# Substitutions in a minibinder against a bacterial cupin protein

The target was a bacterial (S)-ureidoglycine aminohydrolase cupin domain-containing protein: MTIRPVLPNPIDSVARASLDTPDGWLEYPLGDDVISGNPETRMKLLRTVGVKTPHKSVAFFTSHPATFHWRFDNDEAFVLLEGHIAITMDTGERIEMTAGDAVSIPAGHTGVCEVYAFSRKFTVVSGMSD

The starting design was an 82-residue minibinder: DEETELAVKLLKRAGLLTIEAEGKEINAFLQKRYKPKKKGSKKKRLTYKLILKNVKTGTTKTFDADDFDAEVLSKIVEELLA

Predicted structure:
Amino acid sequence: MTIRPVLPNPIDSVARASLDTPDGWLEYPLGDDVISGNPETRMKLLRTVGVKTPHKSVAFFTSHPATFHWRFDNDEAFVLLEGHIAITMDTGERIEMTAGDAVSIPAGHTGVCEVYAFSRKFTVVSGMSD
Amino acid sequence: DEETELAVKLLKRAGLLTIEAEGKEINAFLQKRYKPKKKGSKKKRLTYKLILKNVKTGTTKTFDADDFDAEVLSKIVEELLA
């Protein structure tokens, strides 16, 4: 059986997406990483890593109110476009964010994410493990 | 075949991928998990949890393995679409 990847954008062109259109949203199932609530996490990919760029992903990401574990296996930078969250890092640092706030989180850490209101972010996950 | 091998490569790198087989769209999600080091071992064991969902029907198949390749992915997709 032949299985074809369906890429969100052509390999060698500008990748684009709109936050407020219904197409392109994929379920991002957290499974056992959910601590409480029902996050119904979703991702709209602009670009899939490993094709033409060093990014692991470039995407919009949404969550409903919930608390869940998150692993920062790669460098992750994002701006919160809507909502209210807090991230408690494995170092003990707590980061609270509302719309317009941005972070750059180095690889090699974990966190507990608390989502207080429906939240939407734009994120770039960079770097690739060999 | 080359397309299926590309799908495996991209899924392993990105962790989330839409794939198509027999005209049907499937959302594939891959979780990497590192098992605790065994006594006497200096390396963590990597395992995968692969979750496939038929976009139209919602039918979902979960697969746990230490690794997977194009042949394994094809089998899981065949079972999902059956």
């Amino acid at each position: 059986m032949t299985i074809r990847p369906v890429l969100p954008n052509p390999i060698d062109s500008v990748a684009r997406a709109s936050l407020d259109t219904p197409d392109g949203w994929l379920e991002y199932p957290l499974g056992d990483d959910v601590i409480s609530g029902n996050p119904e996490t979703r991702m709209k990919l602009l670009r899939t890593v490993g094709v033409k760029t060093p990014h692991k992903s470039v995407a919009f990401f949404t969550s409903h109110p919930a608390t869940f574990h998150w692993r920062f296996d790669n460098d992750e930078a994002f701006v919160l476009l809507e909502g209210h969250i807090a991230i408690t890092m494995d170092t003990g640092e707590r980061i609270e964010m509302t719309a317009g706030d941005a972070v750059s989180i180095p690889a090699g850490h974990t966190g507990v994410c608390e989502v207080y209101a429906f939240s939407r972010k734009f994120t770039v996950v960079s770097g690739m493990s060999d | 075949d080359e397309e299926t091998e590309l799908a495996v490569k991209l899924l392993k790198r990105a962790g989330l991928l839409t794939i198509e087989a027999e005209g049907k769209e499937i959302n594939a999600f891959l979780q990497k998990r590192y098992k605790p080091k065994k006594k006497g071992s200096k390396k963590k064991r990597l395992t995968y949890k692969l979750i496939l969902k038929n976009v139209k029907t919602g039918t979902t198949k979960t697969f746990d393995a230490d690794d997977f390749d194009a042949e394994v992915l094809s089998k899981i997709v065949e079972e999902l679409l059956a």

The site centred on the target's N-terminal segment, Met1 to Val6, which paired with the binder's first strand and lay against its helices. Nearby, target Leu26, Met43 and Leu45 offered a hydrophobic patch beside a loop running from target Glu27 to Asp33. All structures and outcomes here were computed, and none came from an assay. Below, residues belong to the binder unless marked as the target's.

## Isoleucine in place of Arg13

Binding-wise, this mutant was predicted to be greatly impaired. Arg13, in the first helix, had only grazed target Val49, Gly50 and Lys56. The mutant could not be placed reliably, which such faint contacts did not explain.

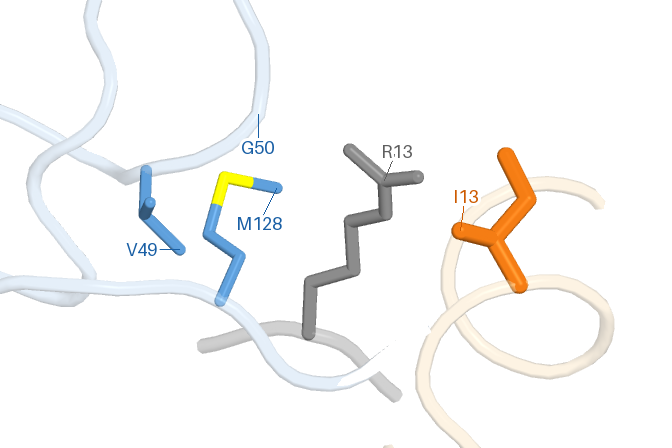
Isoleucine (orange) in place of Arg13 (gray), overlaid on the earlier pose beside target Val49, Gly50 and Met128 (blue). These views use one predicted model apiece and draw its polar contacts as dashes; the text follows the consensus of the predictions, so the two can differ.

## Valine in place of Leu6, tyrosine in place of Asn27

This mutant showed sharply reduced predicted binding, with no dependable pose. Helical Leu6 had rested on target Pro5, while Asn27 in the second strand brushed target Leu26. Shorter valine may have covered the proline poorly, but neither substitution was tested alone.

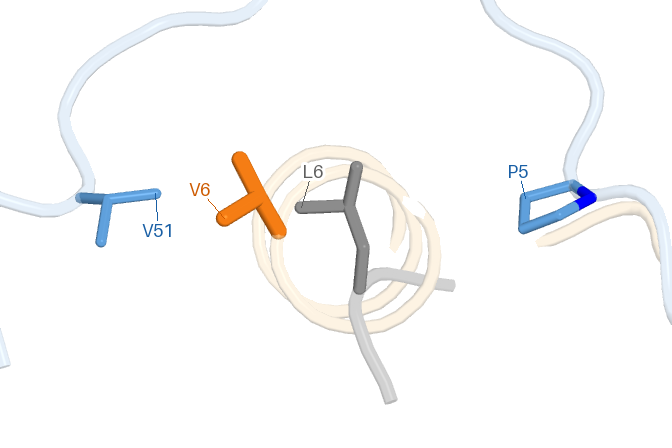
Valine in place of Leu6, near target Pro5 and Val51.

## Arginine in place of Glu20

Applied to the running best, this substitution was computed to be about neutral for binding. The first-strand position kept its backbone hydrogen bond to target Arg4, a bond that needs no particular side chain. Arginine added packing on target Val6, while Lys53 stopped packing against target Glu27.

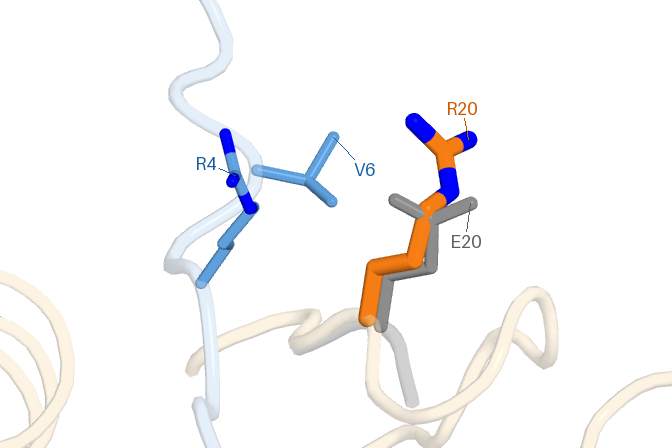
Arginine in place of Glu20, beside target Arg4 and Val6.

## Tyrosine in place of Arg33

Modelled with the target, this mutant seemed a far weaker binder, and its placement was uncertain. Arg33, in the second strand, had formed a salt bridge with target Asp33. That attraction probably outweighed any repulsion from nearby target Arg71.

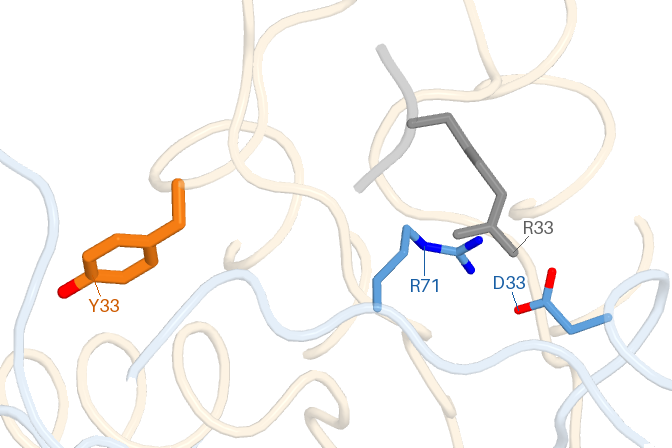
Tyrosine in place of Arg33, overlaid on the earlier pose near target Asp33 and Arg71.

## Serine in place of Asp1, isoleucine in place of Leu16, valine in place of Ile19

Predicted binding improved, and this mutant became the running best. Ser1 gave up a hydrogen bond to target Thr2. In the first strand, Ile16 touched target Leu26 and Leu45 but no longer Met43, and Val19 still met target Ile3. The thinner contacts did not explain the gain, although β-branched isoleucine generally suits a strand.

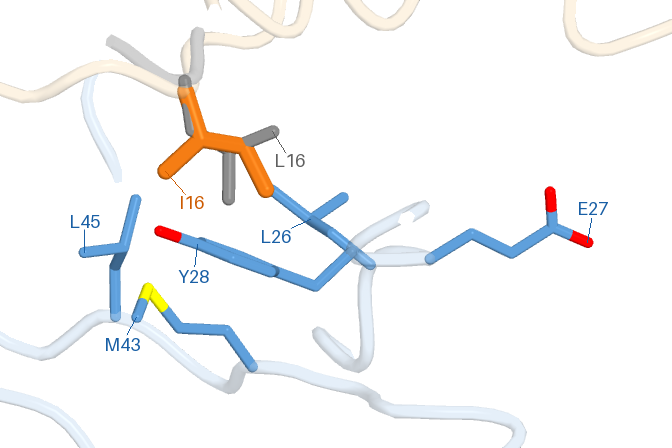
Isoleucine in place of Leu16, among target Leu26, Tyr28, Met43 and Leu45.

## Asparagine in place of Leu10, arginine in place of Glu20, glutamine in place of Lys53

This mutant showed reduced binding in the prediction. Polar Asn10 lost leucine's packing on target Pro5 and Val49, and Gln53 lost the salt bridge to target Glu27. Glu20 had by now formed a salt bridge with target Arg4, which arginine replaced with a like charge. Any of these could have contributed.

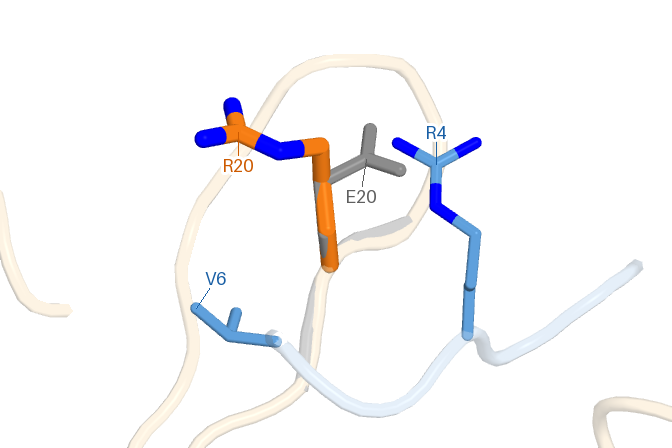
Arginine in place of Glu20 near target Arg4 and Val6, with the old binder overlaid on the new pose.

## Leucine in place of Ala7, histidine in place of Leu17 and Leu81

Applied to the running best, these substitutions strongly disfavored modelled binding. His17 left target Pro5 for target Leu7 and Thr48, while positions 7 and 81 kept their partners. Thr4 lost packing and backbone pairing with target Ile3, suggesting a disturbed hold on the N-terminal segment.

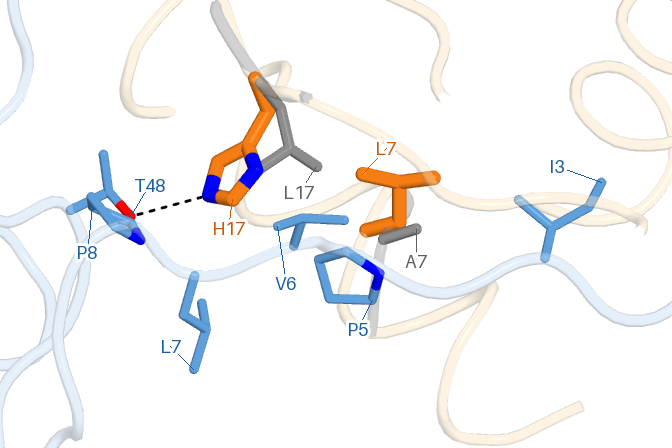
Histidine in place of Leu17 and leucine in place of Ala7, around target Ile3, Pro5, Leu7 and Thr48.

## Tyrosine in place of Glu22, glutamate in place of Ile51

As modelled, this mutant appeared to bind far more weakly and had no reliable placement. Loop residue Glu22 had touched target Met1, and third-strand Ile51 had covered target Pro29. A charge against that nonpolar ring was plausibly costly, though its effect was not isolated.

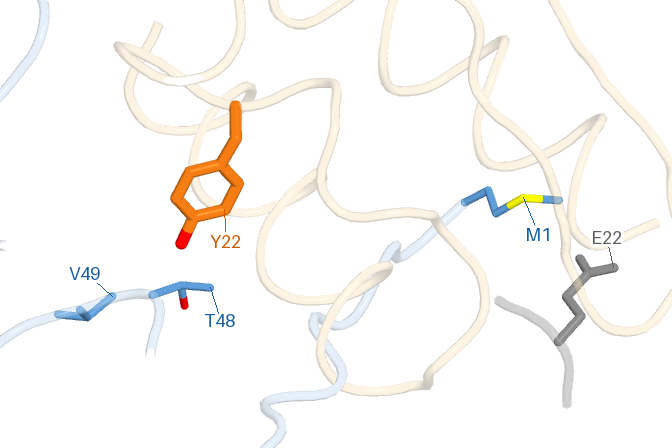
Tyrosine in place of Glu22, overlaid on the earlier pose with target Met1, Thr48 and Val49.

## Serine in place of Gly15, aspartate in place of Glu78

Binding-wise, this mutant was predicted to be impaired. Ser15 only brushed target Tyr28. Asp78 still touched target Met1, but Ser74 lost its hydrogen bond to that residue's backbone. The loop may have preferred flexible glycine, or the second helix the longer glutamate.

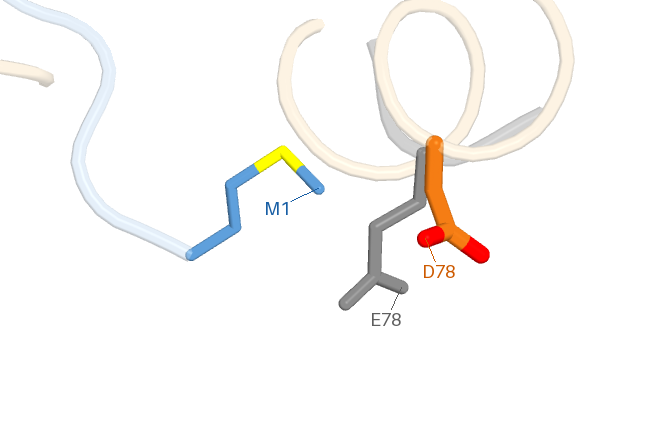
Aspartate in place of Glu78, beside target Met1.

## Alanine in place of Arg13, glycine in place of Ala14, phenylalanine in place of Ile16

This mutant showed greatly reduced computed binding and no trustworthy pose. Arg13 had contacted target Met128, Ala14 target Thr48, and Ile16 the hydrophobic patch. Glycine could have loosened the helix, or phenylalanine crowded the patch.

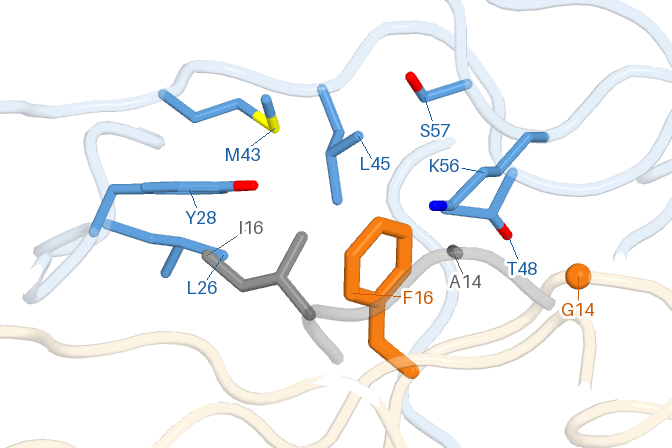
Phenylalanine in place of Ile16 and glycine in place of Ala14, overlaid on the earlier pose near target Leu26, Leu45 and Thr48.

## Arginine in place of Ala14

Applied to the running best, this substitution favored predicted binding and was kept. Alanine had touched target Thr48, whereas arginine reached from the first helix to pack on target Met43 and Ser57 and hydrogen-bond to the serine. Its long aliphatic stem and polar tip apparently suited this mixed surface.

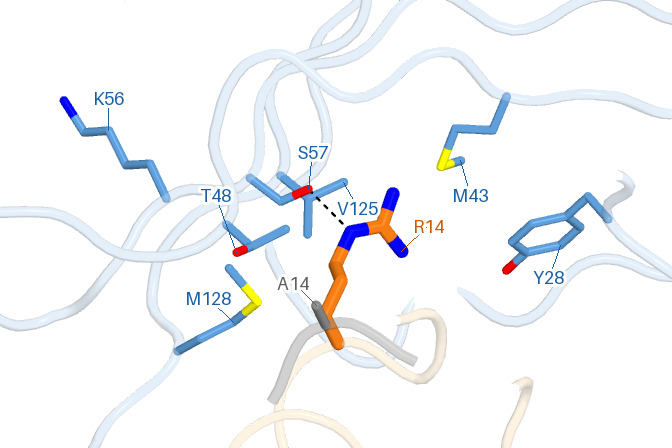
Arginine in place of Ala14, near target Met43, Thr48 and Ser57.

## Alanine in place of Leu30, arginine in place of Gln31

Modelled in complex, this mutant seemed a stronger binder and was carried forward. Position 30 made no lasting target contact either way. Arg31 kept a hydrogen bond to the backbone of target Leu30, lost one to target Pro29, and packed along target Leu30 and Gly31. Tyr34 gained a hydrogen bond to target Asp73. Positive charge may have suited this acidic region, but the two substitutions were not separated.

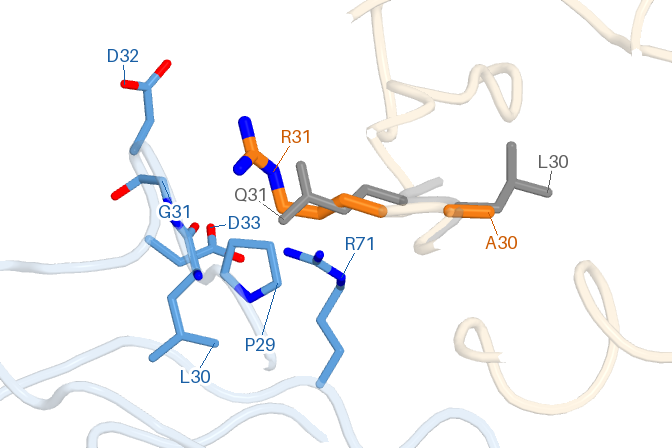
Arginine in place of Gln31 and alanine in place of Leu30, along target Pro29 to Asp33.

## Isoleucine in place of Arg13, glutamate in place of Lys56 and Ser74

Computed binding improved, making this mutant the running best. Ile13 retained packing on target His55 and Met128 and added Val49 and Asp130 there, while Lys9 took over the salt bridge to target Asp130. Glu74 traded a hydrogen bond to target Met1 for packing on target Ile3, and Glu56 stayed off the interface. Isoleucine alone had fared badly in the starting design, so its effect evidently depended on the surrounding sequence.

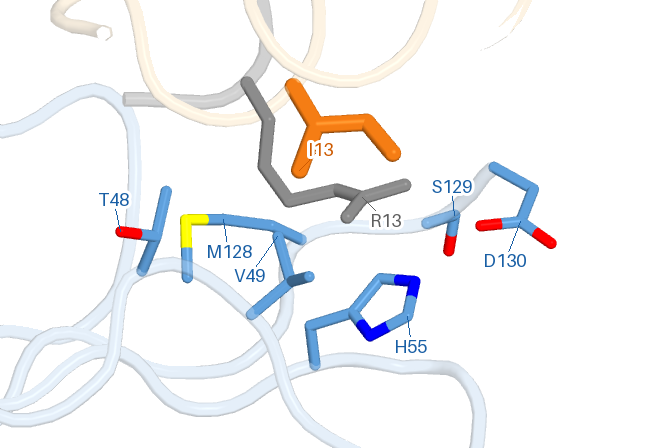
Isoleucine in place of Arg13, among target Val49, His55, Met128 and Asp130.

## Aspartate in place of Ser1, glycine in place of Arg14

This mutant showed much weaker predicted binding. Asp1 regained its hydrogen bond to target Thr2, but Gly14 lost arginine's contacts with target Met43, Thr48 and Ser57, and Ile13 slipped off target Val49. Given the earlier gain from arginine alone, its removal was the likelier cause.

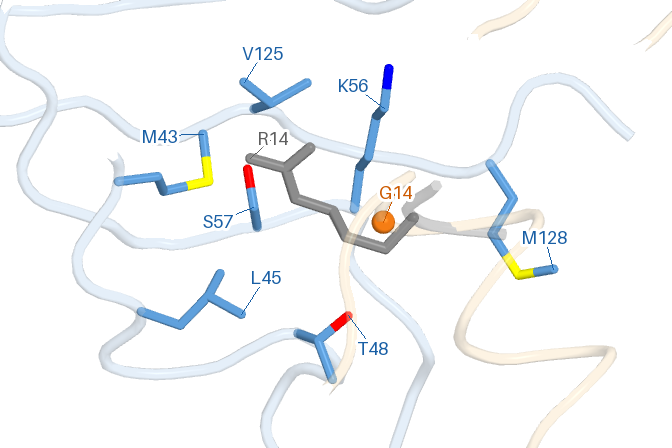
Glycine in place of Arg14, near target Met43, Thr48 and Ser57.

## Valine in place of Leu17, proline in place of Ala21, histidine in place of Lys32

Applied to the running best, these substitutions heavily disfavored computed binding. Val17 and Pro21 kept their packing partners, and His32 added hydrogen bonds to target Arg71 and Asp73. However, Thr4 lost its backbone pairing with target Ile3. Proline, lacking an amide hydrogen, may have distorted the first strand.

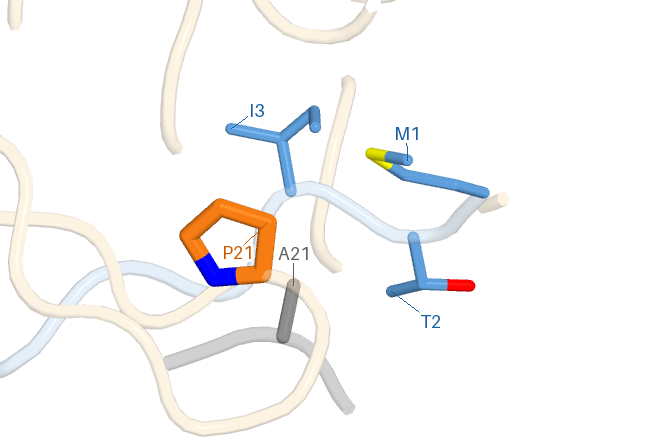
Proline in place of Ala21, beside target Met1, Thr2 and Ile3.

## Glutamine in place of Arg14, lysine in place of Glu20, phenylalanine in place of Lys32

In the modelled complex, this mutant looked a far weaker binder. Gln14 retained only target Thr48, and Lys20 replaced the salt bridge to target Arg4 with a like charge. Together these probably outweighed a new backbone hydrogen bond from Phe32 to target Arg71.

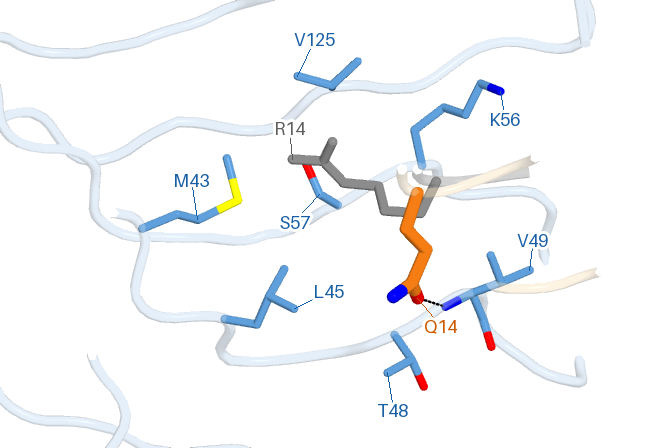
Glutamine in place of Arg14, near target Met43, Thr48 and Ser57.

## Tyrosine in place of Glu20

Binding-wise, this mutant was predicted to be severely impaired. Tyrosine kept the backbone bond and packed against target Arg4, but could not pair with its charge. Lys9 also lost hold of target Asp130. The missing ion pair at position 20 probably mattered, since the earlier neutral replacement came when Glu20 had none to lose.

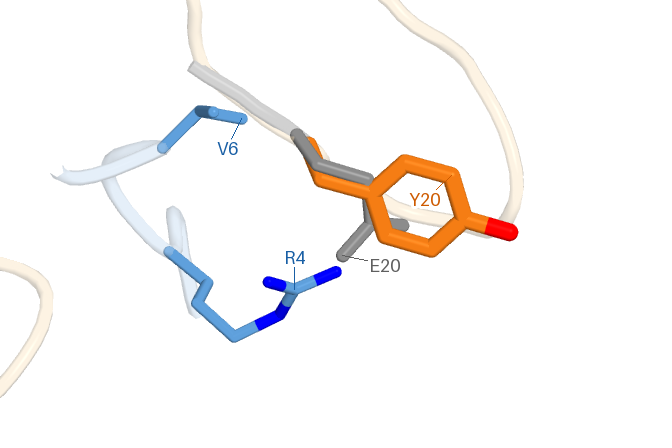
Tyrosine in place of Glu20, beside target Arg4 and Val6.

## Aspartate in place of Thr4, arginine in place of Lys9, valine in place of Leu10

This mutant showed a large drop in modelled binding. Asp4 lost backbone pairing with target Ile3, Arg9 lost the salt bridge to target Asp130, and Val10 exchanged target Pro5 for target Thr48. With all three first-helix positions changed together, none could be singled out.

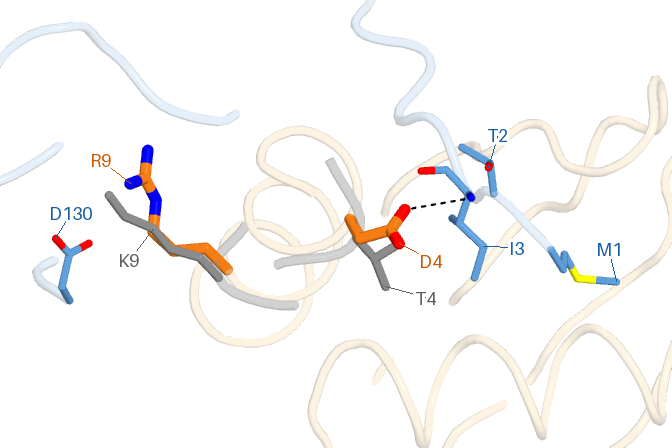
Aspartate in place of Thr4 and arginine in place of Lys9, with target Thr2, Ile3 and Asp130.

## The final design and what the target favored

The best design overall, predicted to bind far better than the start, was: SEETELAVKLLKIRGILTVEAEGKEINAFARKRYKPKKKGSKKKRLTYKLILKNVETGTTKTFDADDFDAEVLEKIVEELLA

It carried forward Ser1, Ile13, Arg14, Ile16, Val19, Ala30, Arg31, Glu56 and Glu74.

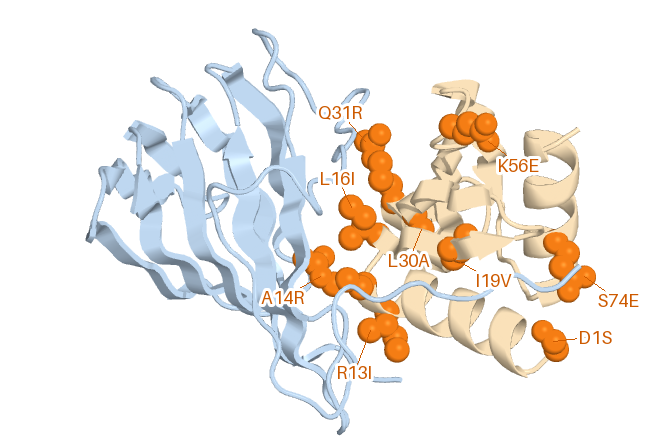
The final complex, with the target pale blue, the binder pale orange and the substituted side chains as orange spheres.

The predictions favored a binder that gripped the target's N-terminal segment through backbone hydrogen bonds from Thr4, Thr18 and Glu20. Nonpolar side chains completed that grip, with Leu6, Ala7, Leu10 and Leu17 around target Pro5, and Val19, Ala21, Leu73 and Val77 around target Ile3. Ile16 covered the hydrophobic patch, and Phe29 and Ile51 covered target Pro29.

The clearest single gain came from a long, hydrogen-bonding arginine at position 14, while isoleucine at 13 was accommodated only in the later background. Complementary charges lined the final interface: Glu20 with target Arg4, Lys9 with target Asp130, Arg31 with target Asp33, and Lys53 with target Glu27.

The predictions disfavored tyrosine in place of the salt-bridging Glu20 or Arg33. On the weaker evidence of combined substitutions, they also argued against shortening Arg14, putting proline in the first strand, and setting polar side chains against target Pro5 or Pro29.